Client: My target is a methyltransferase type 11 domain-containing protein from the Fusarium fujikuroi species complex: MDQRRRCSPERSSLPNHSFSHITMNFVMHIIPDPAAVLRDTLRILRPGGLVAFVVPHASNGHDGGWVPDLRSALESLPFQTSFPDPMPVALHGKPEWVEPEGIKTEMVRHGFVDTKVETVDLIHPVANAEGFLASFGMMVKWIINMYWTVEQKDQYEDGFNKMLVEHLQIKHGGNGWDLKSTVILVTAQTPH

My starting design is a 63-residue minibinder: MKDKIKIIFFNFEDFFSPNFPQVIEIDPDEIDIEKLRKVILKQAINLMFGDDDEDIEDELKKL

The two are predicted to dock like this:
């Protein structure tokens, strides 16, 4: 087993009280044990240290971010796939970590003080269809691995990226477009 | 070494990396909570669409 391929902030080897600031972008909704991440964060931050993190809001599973563009490409395929609707945003299955009040509760429960939770709407320009694939290719692979049968992968996976680019070029008229997403921005402090 | 800030950046890409987190050292008095909020929001926008994490020290200097 090659343990070098999996690293986890759930239990880092970093020393106690060795950092003044921690940021986490798009981690807490994916990592299997986000509560363990908060415990490790509290351990490695000095007293009075600051944490900030961002996760997508649960509402993105309907029509936010990459979801509508990948969904329309998947719907153009000659076979049906079990693509979720809405798409699960908390990939670990713990929806409180993609909801503002759930996050607030978890931060307070773990002993963080001065927790602030803010919902922010982001608009991110995508220059072209190839840029979309470059940014979200890992999500494309994740979807294929989770929802396609072995037969579907054997028959269609090799050509899917090309089909995706061609689909998005047609969908967006050969132009760039805006991705809209809602994120939850969280800041907090360790006690003194 | 003394009084240096250490910032850890756990990003989506680090989930698949054998050598994370990204750590930088900067004067801790230069980063209050409001600057930290600006930095992480800017990074969140950049992470959705590219490899801009390598410019984090420059971004901190701009804020």
């Amino acid at each position: 087993m090659d343990q070098r391929r999996r690293c986890s902030p759930e239990r880092s080897s970093l020393p106690n009280h060795s950092f003044s600031h921690i940021t986490m972008n798009f981690v807490m909704h994916i990592i299997p044990d986000p509560a363990a991440v908060l415990r490790d964060t509290l351990r490695i931050l000095r007293p009075g240290g600051l944490v900030a993190f961002v996760v997508p809001h649960a509402s993105n599973g309907h029509d936010g971010g990459w979801v509508p563009d990948l969904r329309s490409a998947l719907e153009s395929l000659p076979f049906q796939t079990s693509f979720p609707d809405p798409m699960p945003v908390a990939l670990h299955g713990k929806p409180e970590w993609v909801e503002p009040e759930g996050i607030k509760t978890e931060m307070v429960r773990h002993g963080f003080v001065d927790t602030k939770v803010e919902t922010v709407d982001l608009i991110h320009p995508v220059a072209n269809a190839e840029g979309f694939l470059a940014s979200f290719g890992m999500m494309v692979k994740w979807i294929i691995n989770m929802y396609w049968t072995v037969e579907q992968k054997d028959q269609y996976e090799d050509g899917f990226n090309k089909m995706l680019v061609e689909h998005l070029q047609i969908k967006h008229g050969g132009n760039g477009w805006d991705l809209k997403s809602t994120v939850i921005l969280v800041t907090a402090q360790t006690p003194h | 070494m003394k009084d240096k800030i250490k910032i850890i950046f756990f990003n989506f890409e680090d989930f698949f990396s054998p050598n994370f987190p990204q750590v930088i050292e900067i004067d801790p008095d230069e980063i209050d909570i409001e600057k930290l909020r600006k930095v992480i929001l800017k990074q969140a926008i950049n992470l959705m669409f590219g490899d801009d994490d390598e410019d984090i020290e420059d971004e901190l200097k701009k804020l």

How does it sit?

Consultant: The structures and outcomes here are all predictions, untested by experiment. The binder's first strand pairs through backbone hydrogen bonds with the target's S20 to N25. Its first helix meets target I30, I31 and M138. Its second helix lies across the target's sheet, with binder R37 forming a salt bridge to E118.

Client: Would I to Y at position 5, with Q to K at position 22, make the binder better?

Consultant: Probably, yes. Y5, on the first strand, rests against target S20 and H21 as isoleucine does, while position 22 stays clear of the target. Binder I31 actually loses touch with target H21, so the contacts don't explain the gain. This mutant becomes the running best.

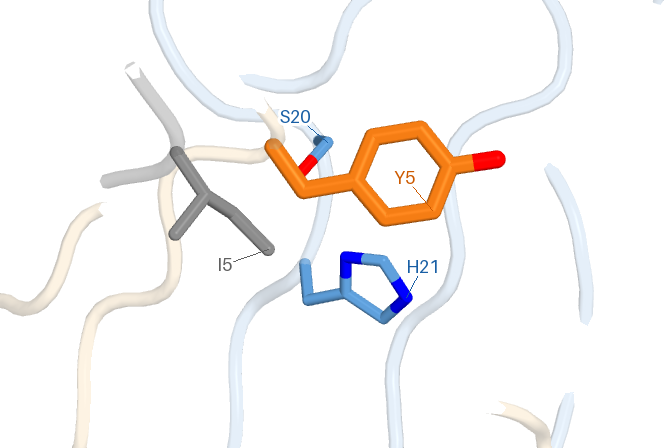
I to Y at position 5 beside target S20 and H21, with old side chains gray, new ones orange and target residues blue. Dashes in these pictures mark polar contacts in a single prediction; the description keeps to bonds found in a majority of the models.

Client: Is the mutant with F to Y at position 20 and A to D at position 44 predicted to bind more strongly?

Consultant: No, it appears to bind more weakly. Y20 loses a faint loop contact with target L14. On the second helix, A44 nestles against target F26 and V54; aspartate gives up V54 and hydrogen-bonds to H124. The binder shifts, plausibly because a charge suits this greasy spot poorly.

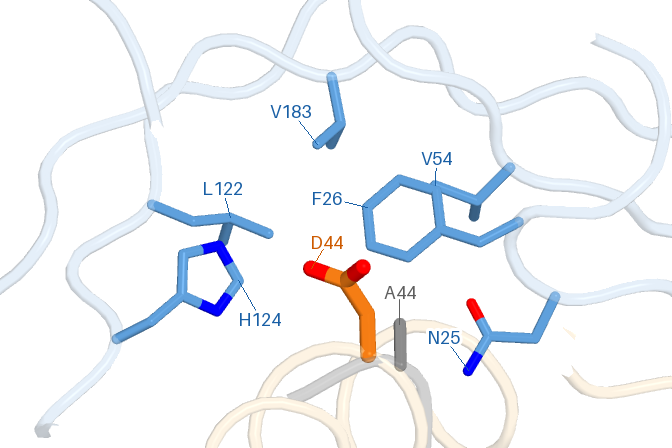
A to D at position 44, with target F26, V54 and H124.

Client: Do K to L at position 6 and A to T at position 44 leave affinity intact?

Consultant: Yes, predicted affinity is intact, though the pose moves. L6 still touches target F19 but loses the backbone bonds to S20 and H21. T44 keeps target F26 and loses V54. Binder I31 regains target H21, which may compensate. Neither mutation is kept.

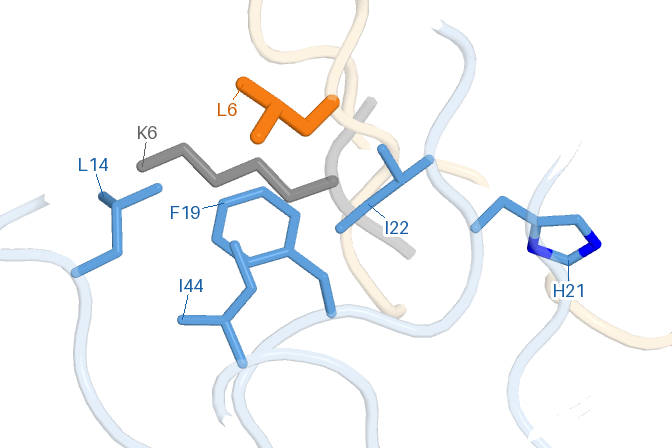
K to L at position 6 near target F19 and H21, with the old binder overlaid on the new pose.

Client: Is it correct that I to Y at position 7, with F to T at position 49, outperforms the running best?

Consultant: No, predicted performance is on par. Y7 keeps target H21, and adds packing and a hydrogen bond with T23. At the second helix's end, T49 retains target H124 but loses the ring's contacts with F136 and L179. Gain and loss may cancel.

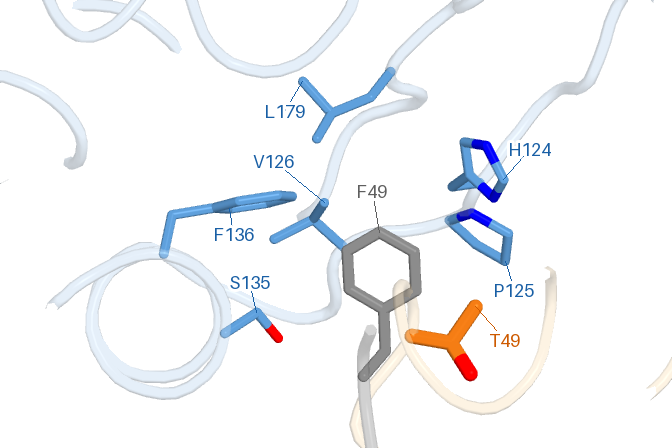
F to T at position 49, with target H124, F136 and L179.

Client: Would F to M at position 9 and F to A at position 10 improve the binder?

Consultant: Probably not; it looks worse. M9 only grazes target T23, where phenylalanine sits snugly. A10 preserves the backbone pairing but no longer covers target I22 and M24. This suggests the strand needs side-chain packing as well as hydrogen bonds.

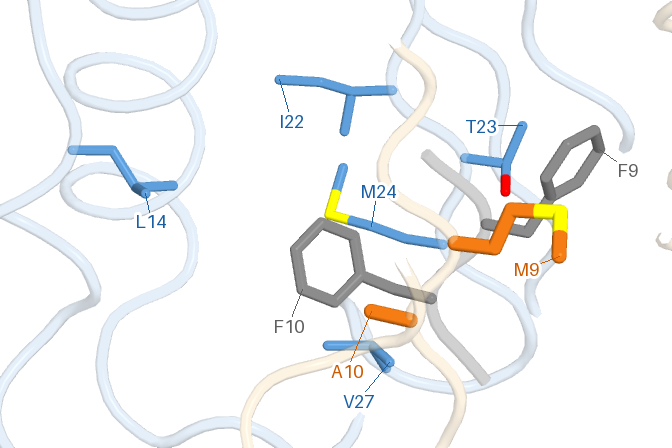
F to M at position 9 and F to A at position 10, with target I22, T23 and M24.

Client: Is K to R at position 6, with F to I at position 12, predicted to strengthen binding?

Consultant: No, it appears comparable. R6 keeps lysine's contacts and adds a hydrogen bond to the target's S18 backbone. In the first helix, I12 keeps target I30 and gains V27, but loses F26, M138 and the backbone bond to N25. The running best stands.

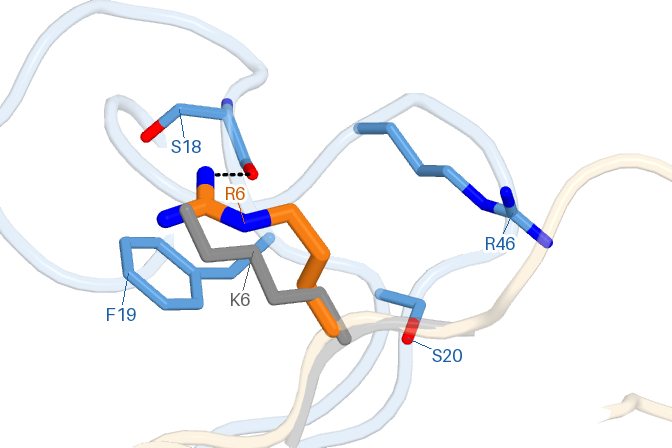
K to R at position 6, with target S18, F19 and S20.

Client: Does affinity survive L to E at position 41 and A to E at position 44?

Consultant: No, predicted affinity drops sharply. The original side chains face target V120, F26 and V54, and the mutant has no reliable placement to inspect. Burying carboxylates against that hydrophobic surface would be costly, a likely reason.

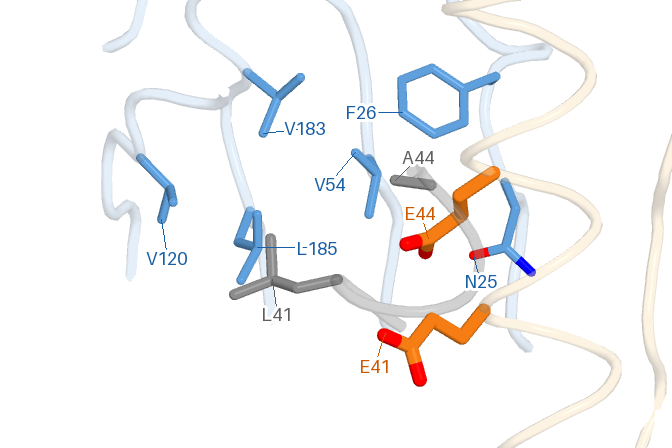
L to E at position 41 and A to E at position 44, with target F26, V54 and V120.

Client: Is it fair to say that Y to F at position 5, with A to G at position 44, beats the running best?

Consultant: No, it is predicted to underperform. F5 keeps target S20 and trades H21 for R46. G44 loses target V54 and only brushes N25 and F26. Glycine removes packing and tends to loosen helices, though either mutation could be responsible.

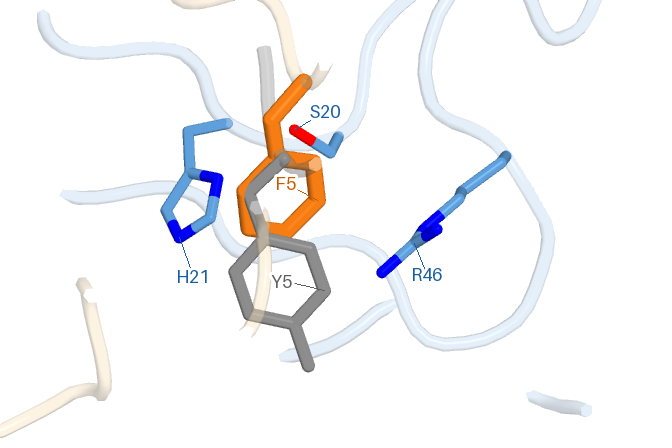
Y to F at position 5, with target S20, H21 and R46.

Client: Would I to V at both position 26 and position 40 make a better binder?

Consultant: Probably not; it looks unchanged. V26, on the second strand, just skims target S20 and H21. V40, in the second helix, keeps isoleucine's contacts with target T23, N25 and A52 and adds V54. A slightly smaller branched side chain seems tolerated there.

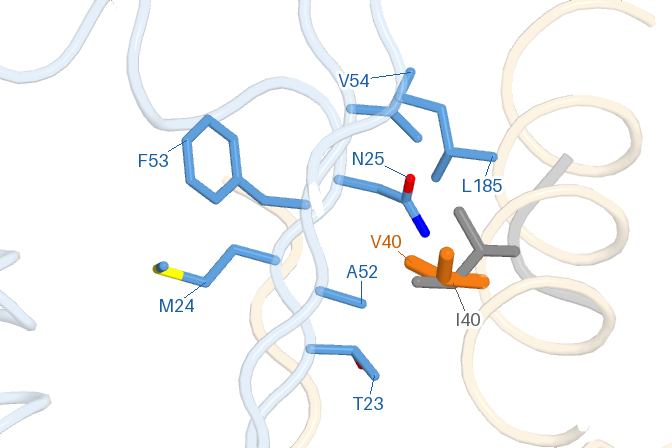
I to V at position 40, with target T23, N25, A52 and V54.

Client: Is the mutant with F to W at position 9 and F to I at position 49 predicted to bind more tightly?

Consultant: No, it appears comparable. W9 lies against target T23 as phenylalanine does. I49 keeps target H124, loses F136 and L179, and gains a backbone hydrogen bond to S135. Again, the ring at 49 looks dispensable.

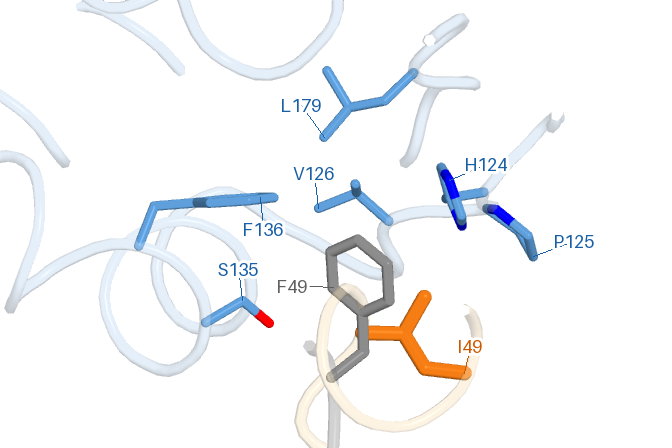
F to I at position 49, with target H124, S135, F136 and L179.

Client: Do I to G at position 40 and L to A at position 41 preserve affinity?

Consultant: No, expected affinity falls steeply, and no dependable pose emerges. Together they strip away the side chains covering target T23, A52 and V120. The middle of this helix probably needs hydrophobic bulk to seat itself on the sheet.

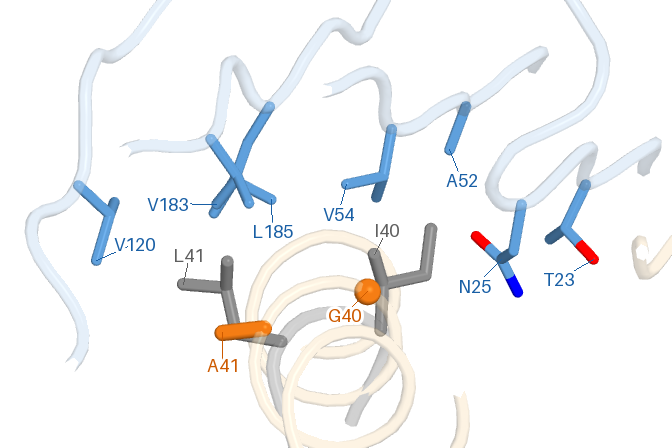
I to G at position 40 and L to A at position 41, with target T23, A52 and V120.

Client: Is it correct that F to Y at position 9, with L to V at position 41, outperforms the running best?

Consultant: No, it is predicted to underperform badly. Y9 scarcely reaches target T23, V41 touches L185 instead of V120, and binder I40 loses its backbone bond to target N25. Shorter, helix-disfavoring valine may seat poorly, but these modest changes don't fully explain so large a drop.

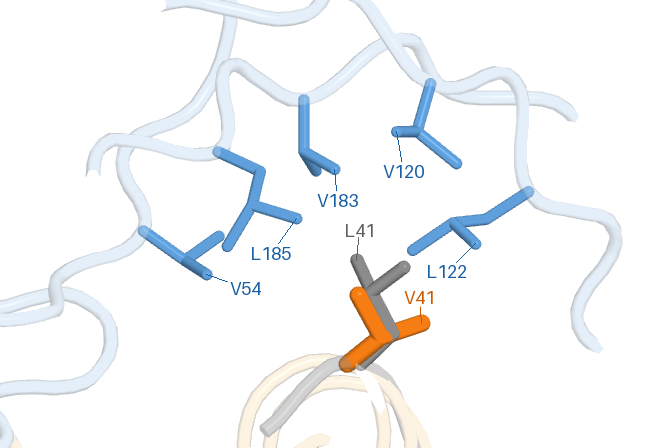
L to V at position 41, with target V120 and L185.

Client: Would F to K at position 9 and I to L at position 40 help?

Consultant: Probably not; it looks worse. L40 spreads further, reaching target V54 and L185, but loses the backbone bond to N25. K9 hardly meets target T23. Methionine and tyrosine also lose that packing in mutants that fare worse, while tryptophan keeps it, so it may matter.

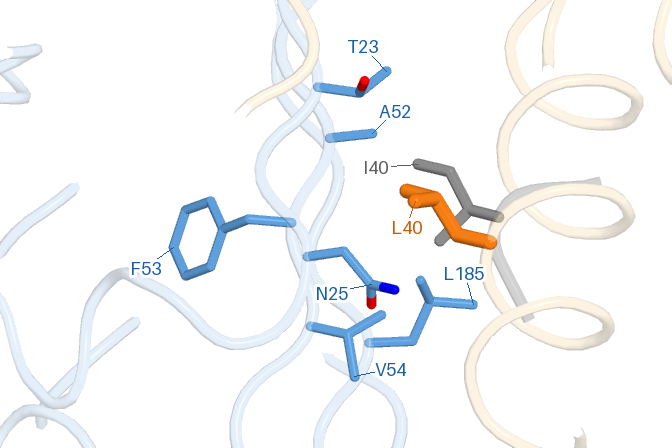
I to L at position 40, with target T23, N25, V54 and L185.

Client: Is K to R at position 6, with R to K at position 37, predicted to strengthen binding?

Consultant: Yes, it appears to bind more strongly. R6 again reaches the target's S18 backbone. K37 preserves the salt bridge to target E118 and the packing on L185 and T187, and binder I33 regains T187. The added hydrogen bond may help, but neither mutation appears alone. This is the new running best.

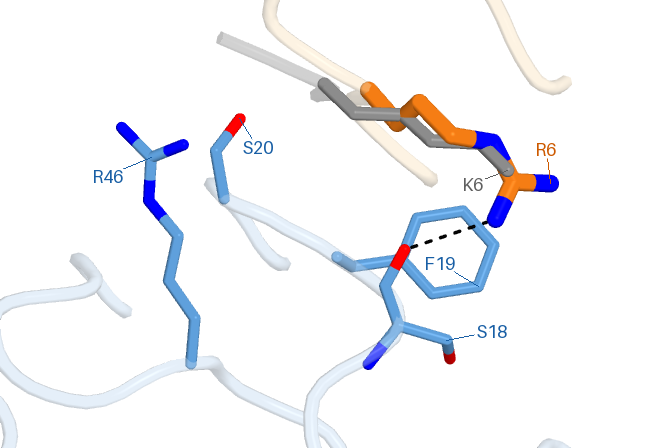
K to R at position 6, with target S18, F19 and S20.

Client: Do F to I at position 12 and I to L at position 31 leave affinity intact?

Consultant: No, predicted affinity drops. L31, in a loop, gains packing and a backbone bond with target H21. I12 keeps target N25 and I30 but loses F26 and M138, and binder R6 lets go of target S18. Since I12 also appears in a comparable mutant, the lost ring may not be the whole explanation.

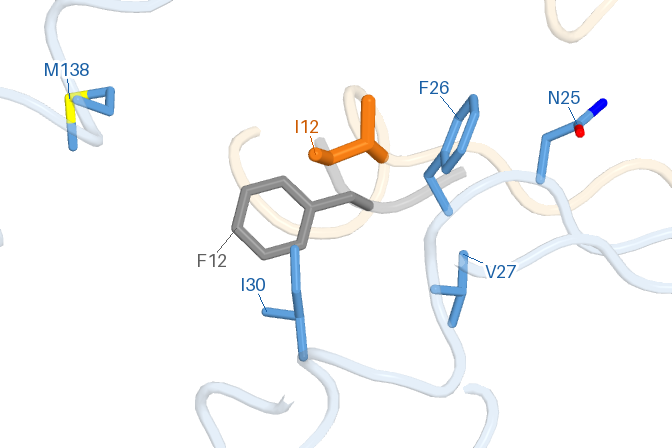
F to I at position 12, with target F26, I30 and M138.

Client: Is it fair to say that E to F at position 13, with P to G at position 18, beats the running best?

Consultant: Yes, it is predicted to outperform it. Neither original residue holds a steady contact. F13, on the first helix, now packs against target M138, a natural partner for an aromatic ring, while G18 in the loop grazes target R6. The new packing or a more flexible loop could contribute. Both mutations join the running best.

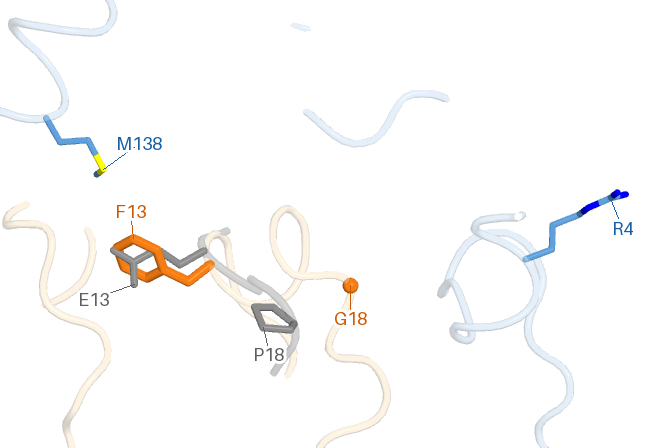
E to F at position 13 and P to G at position 18, with target R4 and M138.

Client: Would I to E at position 45 and D to K at position 52 make the binder better?

Consultant: Probably not; it looks unchanged. I45 leans on target L122, whereas glutamate only brushes L122 and I123. Loop position 52 stays off the target. Position 45 may be exposed enough to tolerate a charge. Neither mutation is kept.

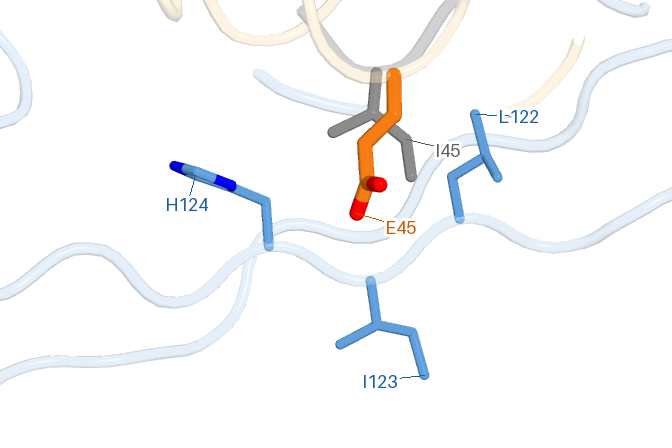
I to E at position 45, with target L122, I123 and H124.

Client: Which design comes out best overall?

Consultant: The one carrying Y5, R6, F13, G18, K22 and K37, predicted to be far better than the start: MKDKYRIIFFNFFDFFSGNFPKVIEIDPDEIDIEKLKKVILKQAINLMFGDDDEDIEDELKKL

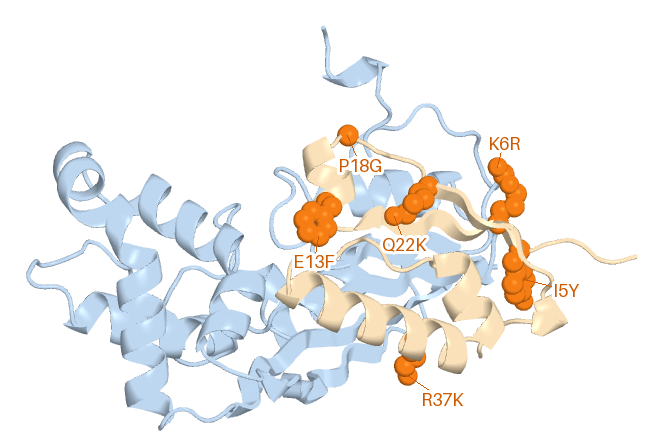
The final complex, with the target pale blue, the binder pale orange and side chains differing from the start as orange spheres.

Client: What does this target want from a binder?

Consultant: The predictions favor a strand paired along target S20 to N25, with F or W at binder position 9 against T23 and a large hydrophobe at 10 over M24. They also favor Y5 by target H21, R6 reaching S18, and aromatics at 12 and 13 for the patch around F26, I30 and M138.

On the second helix, they favor a positive charge at 37 facing target E118, I or V at 40, leucine at 41, and a small uncharged side chain at 44 against F26. Positions 45 and 49 seem more forgiving.

Mutations come in pairs, so individual preferences are inferences. The changes to avoid appear to be acids or glycine at 44, shrinking or charging 41, and stripping the bulk from 10 or 40.